# Designing a minibinder against an actinomycete carrier domain

The target is a carrier domain-containing protein from Actinomycetes.

Target sequence: MTTTAKDTAHEDRAQVAPSTGTEALVASVWCELLGVEVGMTDNFFELGGHSLMATQAVFQLADRTGTFLELEAFFDLGTVAGIAAEIDRLREARPTAAASTASGVYEEEL

Starting minibinder: SNEERERIRRRIRILKSNIRQFIPIVRDLKALVRRIEAAIEGPGDVRKIRRVFRLKRVIRSFQQDIYDHYEEIEYLKRLLAQ

A model of the two together, with the target as the first chain:
């Protein structure tokens, strides 16, 4: 019987807290778009997101991280943790190039 | 109730606004698919072929959302007509 109001509130939300700065950022963007609190294993579409909101999320994440995540990757990864990890991998691969590019909807692979 | 009817009208406006934004995004995604398809160098270009497949799934998701939005609008209009 050591449960506190803090513990009870945490259990009511059933959420996983962010473990990285990028996870916190993704959760913040999603919370802003979806109007609900977001945990690290929550899936964007299961939280009520639709395709337009996913596009908006990709643009906002690009603005804040300097890293453009392809829309199809966003759909495939689905969760805060998955998307945050991919953003981190992309930042480590090309940090200077991402910072110098104007934000666009899609980058060419051709 | 007047307040409930106004909430329904507001919901319809939001759904219509979303549809107006979906349409150019679908157009741009389809254009991207066409560009990638034109750049495929043969059946062994698995990276481009895989990307086209994944993008087509994204396009289908947008099209489903558009359809769902139109269906909800029609349902809400019927509620207002009662």

Every structure and binding effect described here is inferred by computation, and none has been observed in an experiment.

## Side chains along the binder's two helices

Would the L29G mutant hurt the binder's predicted grip on the target?

Result: Yes, it is expected to weaken binding. In the starting design, our baseline, Leu29 on the binder's first helix rests against the target's Tyr106. With glycine there, the model cannot place the binder reliably. Glycine removes a hydrophobic side chain and makes a helix more flexible, and either effect could explain the loss.

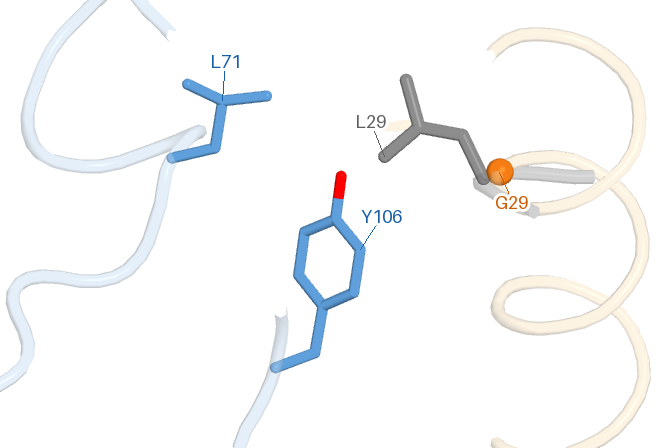
L29G is overlaid on the earlier pose near target Leu71 and Tyr106, with the old side chain in gray, the new residue in orange and the target's residues in blue. Only one of the repeated predictions is pictured each time, with dashes for its possible hydrogen bonds; the text counts only contacts that most of the models share.

How should the mutant with L55N and V58L rank against the baseline in predicted binding?

Result: Below it. Both positions lie on the binder's second helix, where Leu55 leans on the target's Glu72 and Val58 nestles among the target's Leu71, Glu72 and Phe75. The mutant has no dependable binding pose. Asparagine offers less nonpolar surface than leucine, and leucine may be too large for the valine's space, but we cannot apportion the blame.

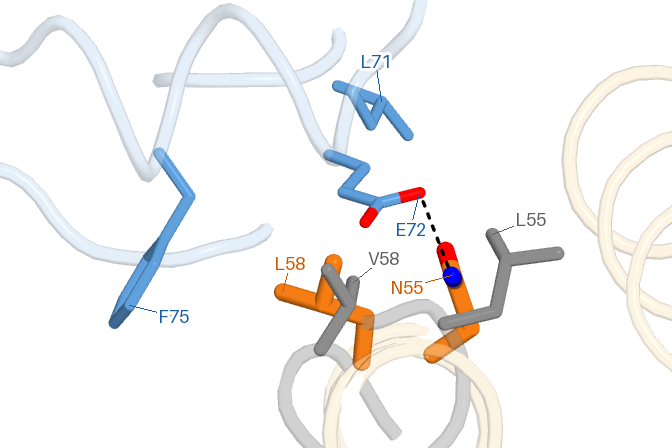
V58L and L55N are shown with target Leu71, Glu72 and Phe75.

What does Q21F do to the binder's computed affinity?

Result: Affinity is predicted to decrease. Gln21, on the binder's first helix, lies against the target's Leu52. Phenylalanine might seem a natural partner for leucine, yet the binder's placement becomes uncertain. The site may suit glutamine's slim, flexible chain and polar tip better than a rigid ring.

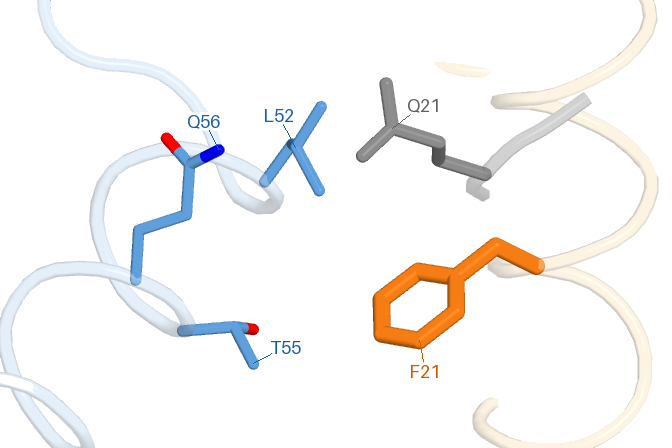
Q21F is shown with target Leu52, Thr55 and Gln56.

Is the mutant with R47Q and L55A expected to bind more tightly than the baseline?

Result: No, less tightly. On the binder's second helix, Arg47 has no lasting contact with the target, while Leu55 meets the target's Glu72. No trustworthy pose emerges for the mutant. Alanine's shorter reach is a plausible cause, although the pair also removes a positive charge from a binder facing an acidic target.

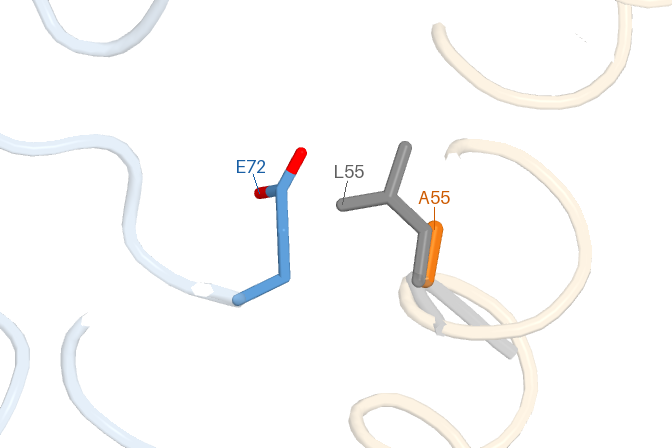
L55A is overlaid on the earlier pose beside target Glu72.

## Around the target's Ser51, Leu52 and acidic patch

Would S61A loosen the binder's modelled hold?

Result: No, binding should hold steady. Ser61, on the binder's second helix, hydrogen-bonds to the target's Ser51 and touches the target's Phe75. Alanine gives up the hydrogen bond but keeps the contact with the ring. The hydroxyl therefore seems dispensable, or else alanine's liking for helices offsets its loss. The baseline keeps serine.

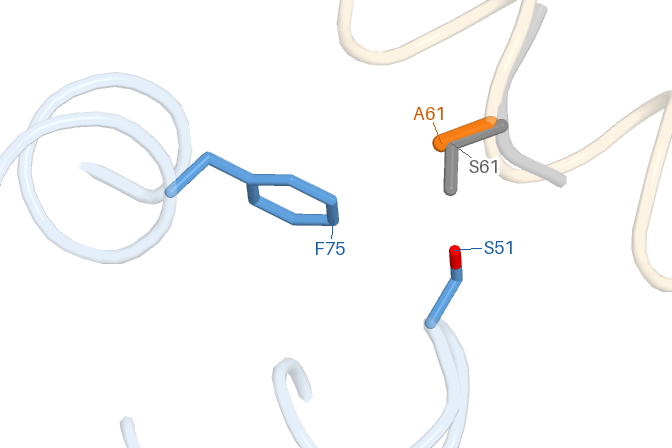
S61A is shown with target Ser51 and Phe75.

Where does the mutant with Q21I and R51L rank in predicted binding?

Result: Below the baseline. The binder's Gln21 normally touches the target's Leu52, and the binder's Arg51, on the second helix, forms salt bridges with the target's Glu70 and Glu72. The mutant's binding position is poorly defined. Leucine cannot pair with those acidic groups, which is a likely cost, but the branched isoleucine may contribute too.

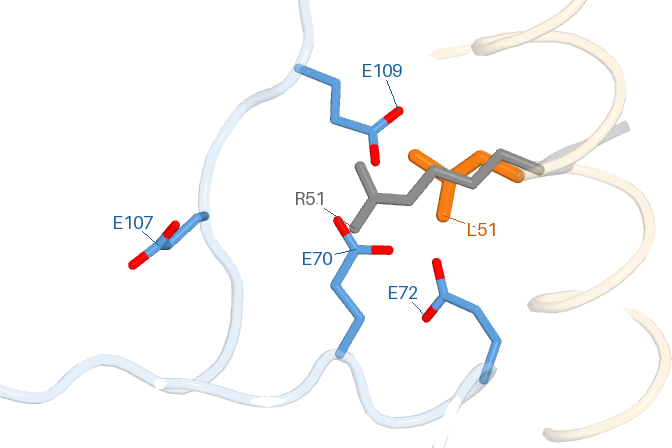
R51L is overlaid on the earlier pose with target Glu70, Glu72, Glu107 and Glu109.

What effect does N18G have on computed affinity?

Result: Affinity is predicted to fall. Asn18, on the binder's first helix, is another neighbor of the target's Leu52. With glycine, the model loses confidence in how the proteins meet. Asparagine's compact side chain may fit this spot well, whereas glycine offers nothing to pack and may also loosen the helix.

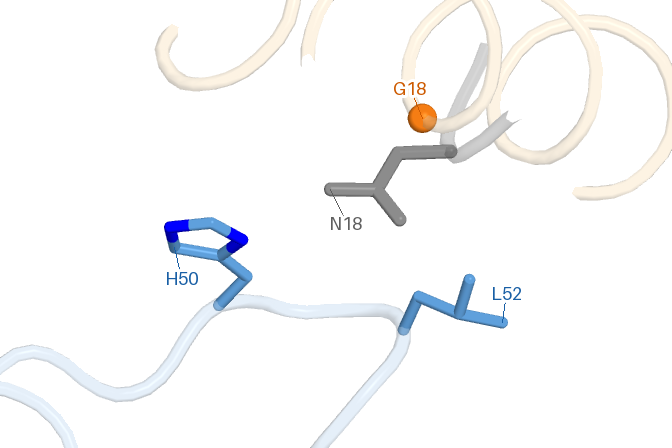
N18G is shown with target His50 and Leu52.

Does the R51K mutant bind more tightly than the baseline in the model?

Result: No, it is predicted to bind less tightly. Lysine keeps the positive charge with which the binder's Arg51 engages the target's Glu70 and Glu72, yet it yields no reliable pose. Charge alone appears insufficient. Arginine reaches farther, and its broad guanidinium group can donate hydrogen bonds in several directions, which probably helps it span neighboring glutamates.

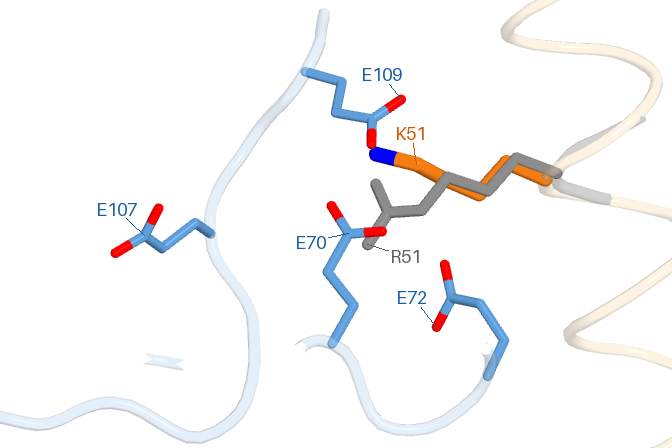
R51K is overlaid on the earlier pose with target Glu70, Glu72, Glu107 and Glu109.

## The interface rim and the patch around the target's Phe75

Would D28F hurt the binder's predicted grip?

Result: No, it is expected to improve it. Asp28, on the binder's first helix, makes no consistent contact with the target, whereas Phe28 settles against the target's Tyr106. Aromatic rings pack well together, and removing a negative charge may also help against this acidic target. D28F is carried forward into the baseline.

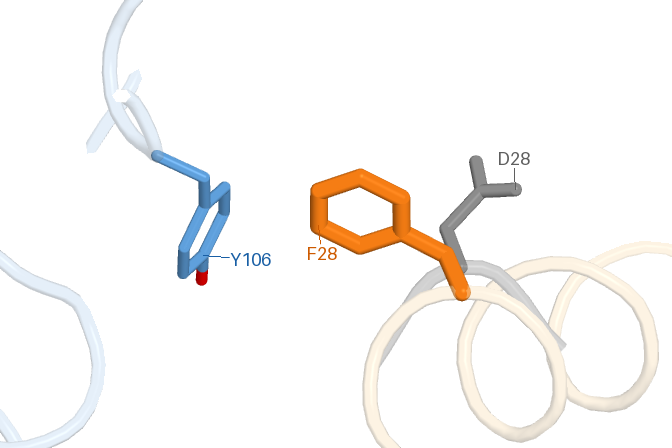
D28F is shown with target Tyr106.

How should H69F rank against this baseline in modelled binding?

Result: Below it. His69, on the binder's second helix, has no stable partner on the target, and Phe69 gains one in the target's His50, a loop residue. The contacts do not explain the decline, but they do show that an added contact need not mean a better design.

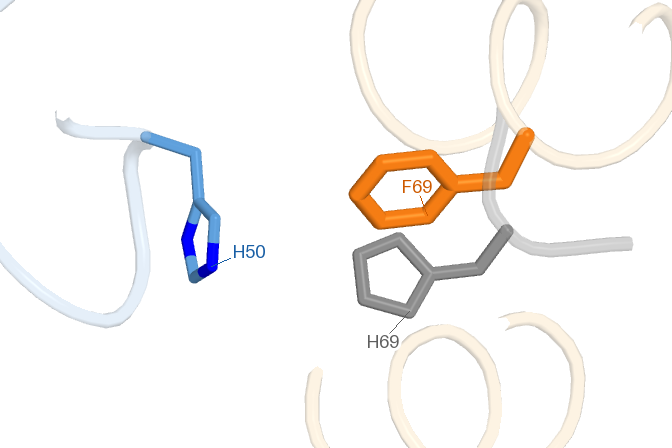
H69F is shown with target His50.

How does V58T affect computed affinity?

Result: Affinity is predicted to drop sharply. The binder's Val58 sits among the target's Leu71, Glu72 and Phe75, and with threonine no convincing pose is found. Threonine has almost the shape of valine, with a hydroxyl in place of a methyl group. The likely problem is therefore polarity, since a hydroxyl pressed against leucine and phenylalanine gives up water without finding a new partner.

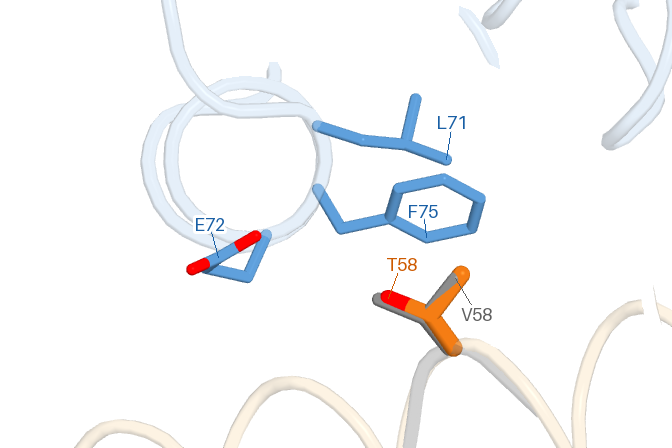
V58T is overlaid on the earlier pose with target Leu71, Glu72 and Phe75.

With Phe28 now in the binder, is the S61A mutant expected to bind more tightly than the baseline?

Result: No, about as tightly. The binder's Ala61 again keeps serine's contact with the target's Phe75, and this time a backbone hydrogen bond links it to the target's Ser51. The serine hydroxyl once more appears to add little. The change is not carried forward.

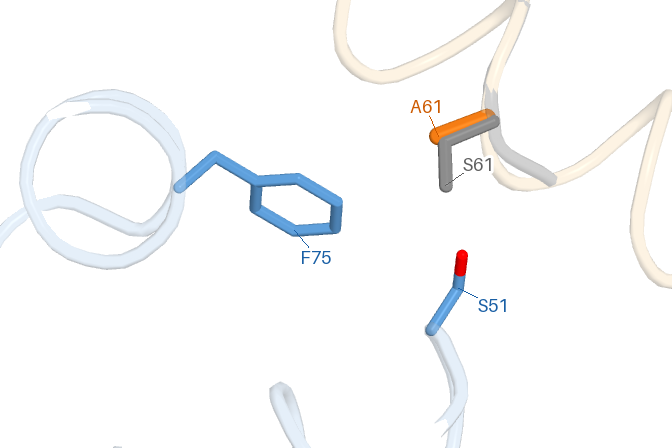
S61A is shown beside target Ser51 and Phe75.

Would Q21R together with V58K hurt the binder's modelled hold?

Result: Yes, binding is predicted to weaken greatly. The changes replace the binder's Gln21, beside the target's Leu52, and its Val58, beside the target's Leu71, Glu72 and Phe75. The model cannot settle on an arrangement. Lysine puts a long, charged chain where even threonine is poorly tolerated, so it is a strong suspect, though the arginine's share is unknown.

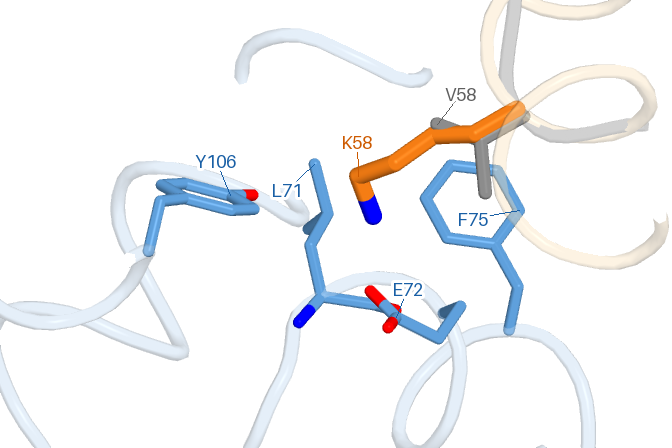
V58K is overlaid on the earlier pose with target Leu71, Glu72, Phe75 and Tyr106.

Where should S61R rank against the baseline in predicted binding?

Result: Above it. The binder's Arg61 gives up serine's hydrogen bond to the target's Ser51, keeps the contact with the target's Phe75 and extends to the target's Phe45. Arginine's long chain and flat, charged end suit aromatic faces, and that reach may be what serine and alanine lack.

Other contacts shift as well. The binder's Phe22 gains the target's Ser51, its Ile25 gains the target's Thr55, and its Arg51 picks up a salt bridge to the target's Glu70 that the preceding baseline lacked. Meanwhile the binder's Phe28 leaves the target's Tyr106, so the benefit may reflect a broader resettling. S61R joins D28F in the baseline.

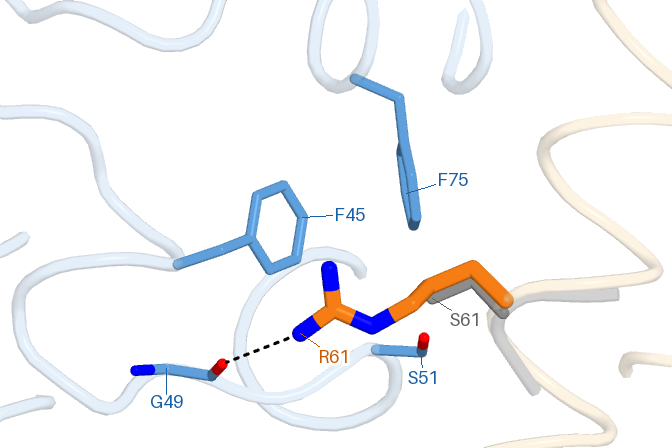
S61R is shown with target Phe45, Gly49, Ser51 and Phe75.

## The target's helix from Ser51 to Thr55

What does N18R do to computed affinity?

Result: Affinity is predicted to decrease. The binder's Asn18 lies on the target's Leu52, while Arg18 meets the target's His50 instead. Together with the glycine mutant, this suggests that the position needs a side chain of the right size to stay against that leucine.

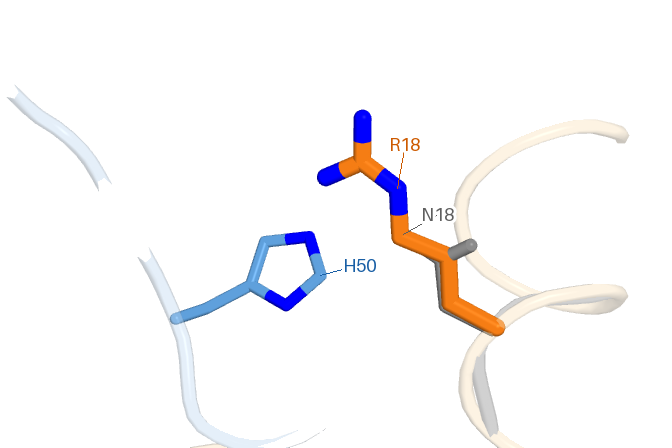
N18R is shown near target His50, with the old binder overlaid on the new pose.

Is the mutant with Q21W and I25N expected to bind more tightly than the baseline?

Result: No, far less tightly. On the binder's first helix, Trp21 retains glutamine's contact with the target's Leu52. Ile25, however, rests firmly on the target's Thr55, and Asn25 only grazes the target's Leu52 and Thr55. Lost nonpolar packing is a reasonable explanation, but tryptophan's bulk could matter too, given how phenylalanine fares at that position.

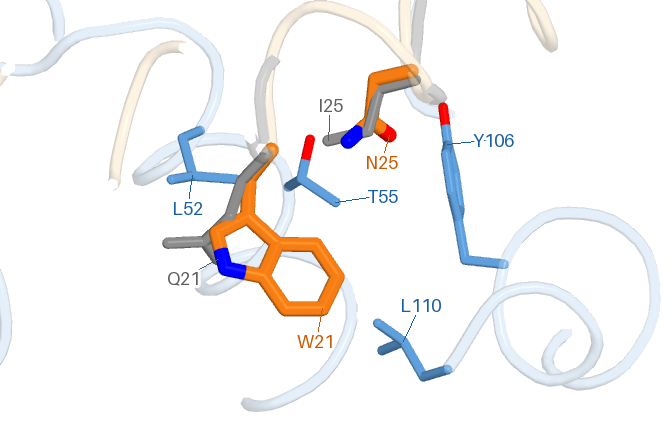
Q21W and I25N are shown with target Leu52, Thr55, Tyr106 and Leu110, with the old binder overlaid on the new pose.

Would F62N together with D65E hurt the binder's predicted grip?

Result: Yes, binding is expected to weaken severely. On the baseline's second helix, Phe62 covers the target's Ser51, Leu71 and Phe75, while Asp65 hydrogen-bonds to both the backbone and the side chain of that same serine. The mutant has no credible pose. Asparagine removes a large nonpolar surface, and glutamate's extra carbon could push the carboxylate out of position. Either might be enough.

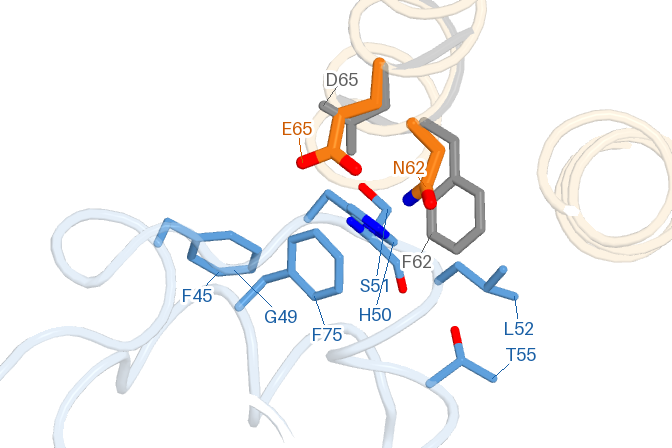
F62N and D65E are overlaid on the earlier pose among target residues including His50, Ser51, Leu52 and Phe75.

How should the mutant with F22M and F53R rank against the baseline in modelled binding?

Result: Above it. On the binder's first helix, Phe22 touches the target's Ser51 and Leu52, and Met22 keeps only the leucine. Position 53, on the binder's second helix, makes no regular target contact as either phenylalanine or arginine. Flexible methionine may fit more comfortably, or arginine may help by adding positive charge, but the contacts do not settle the matter. Both changes are carried forward.

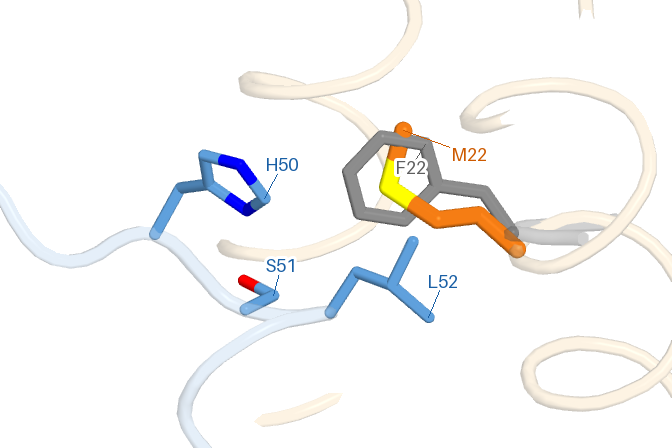
F22M is shown with target His50, Ser51 and Leu52.

## The complete interface

The best design overall carries F22M, D28F, F53R and S61R. It is predicted to bind far better than the starting design, and its interface is modelled with confidence.

Final minibinder: SNEERERIRRRIRILKSNIRQMIPIVRFLKALVRRIEAAIEGPGDVRKIRRVRRLKRVIRRFQQDIYDHYEEIEYLKRLLAQ

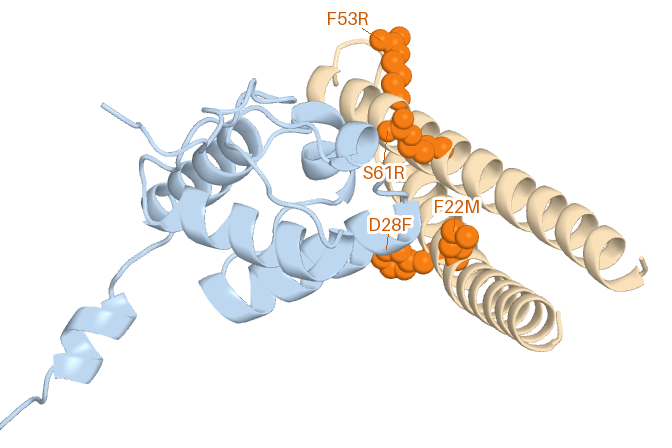
The final complex shows the target in pale blue and the binder in pale orange, with orange spheres marking the side chains that differ from the start.

What does this target want from a binder? The predictions favor nonpolar packing on the target's Leu71 and Phe75, supplied by a compact valine at binder position 58 and a phenylalanine at 62, with the binder's Leu29 now also meeting that leucine. Beside this patch, they favor arginine at binder position 61, reaching the target's Phe45 and Phe75. The binder's Asp65 holds the target's Ser51, though its contribution is never tested alone.

The target's acidic patch is matched by arginines. The binder's Arg51 pairs with the target's Glu70 and Glu72, and the binder's Arg54 and Arg57 pair with the target's Asp76, while the binder's Leu55 rests on that Glu72. On the first helix, the predictions favor the moderately sized Asn18, Gln21 and Met22 around the target's Leu52, and the nonpolar Ile25 on the target's Thr55. The binder's Phe28 is favored when introduced, although its aromatic contact does not persist.

The predictions argue against glycine at binder positions 18 and 29, arginine at 18, an aromatic ring at 21, lysine at 51, phenylalanine at 69 and, most strongly among single changes, a polar group at 58. Smaller or more polar replacements at binder positions 25, 55 and 62 also look unfavorable, though that evidence comes only from paired changes.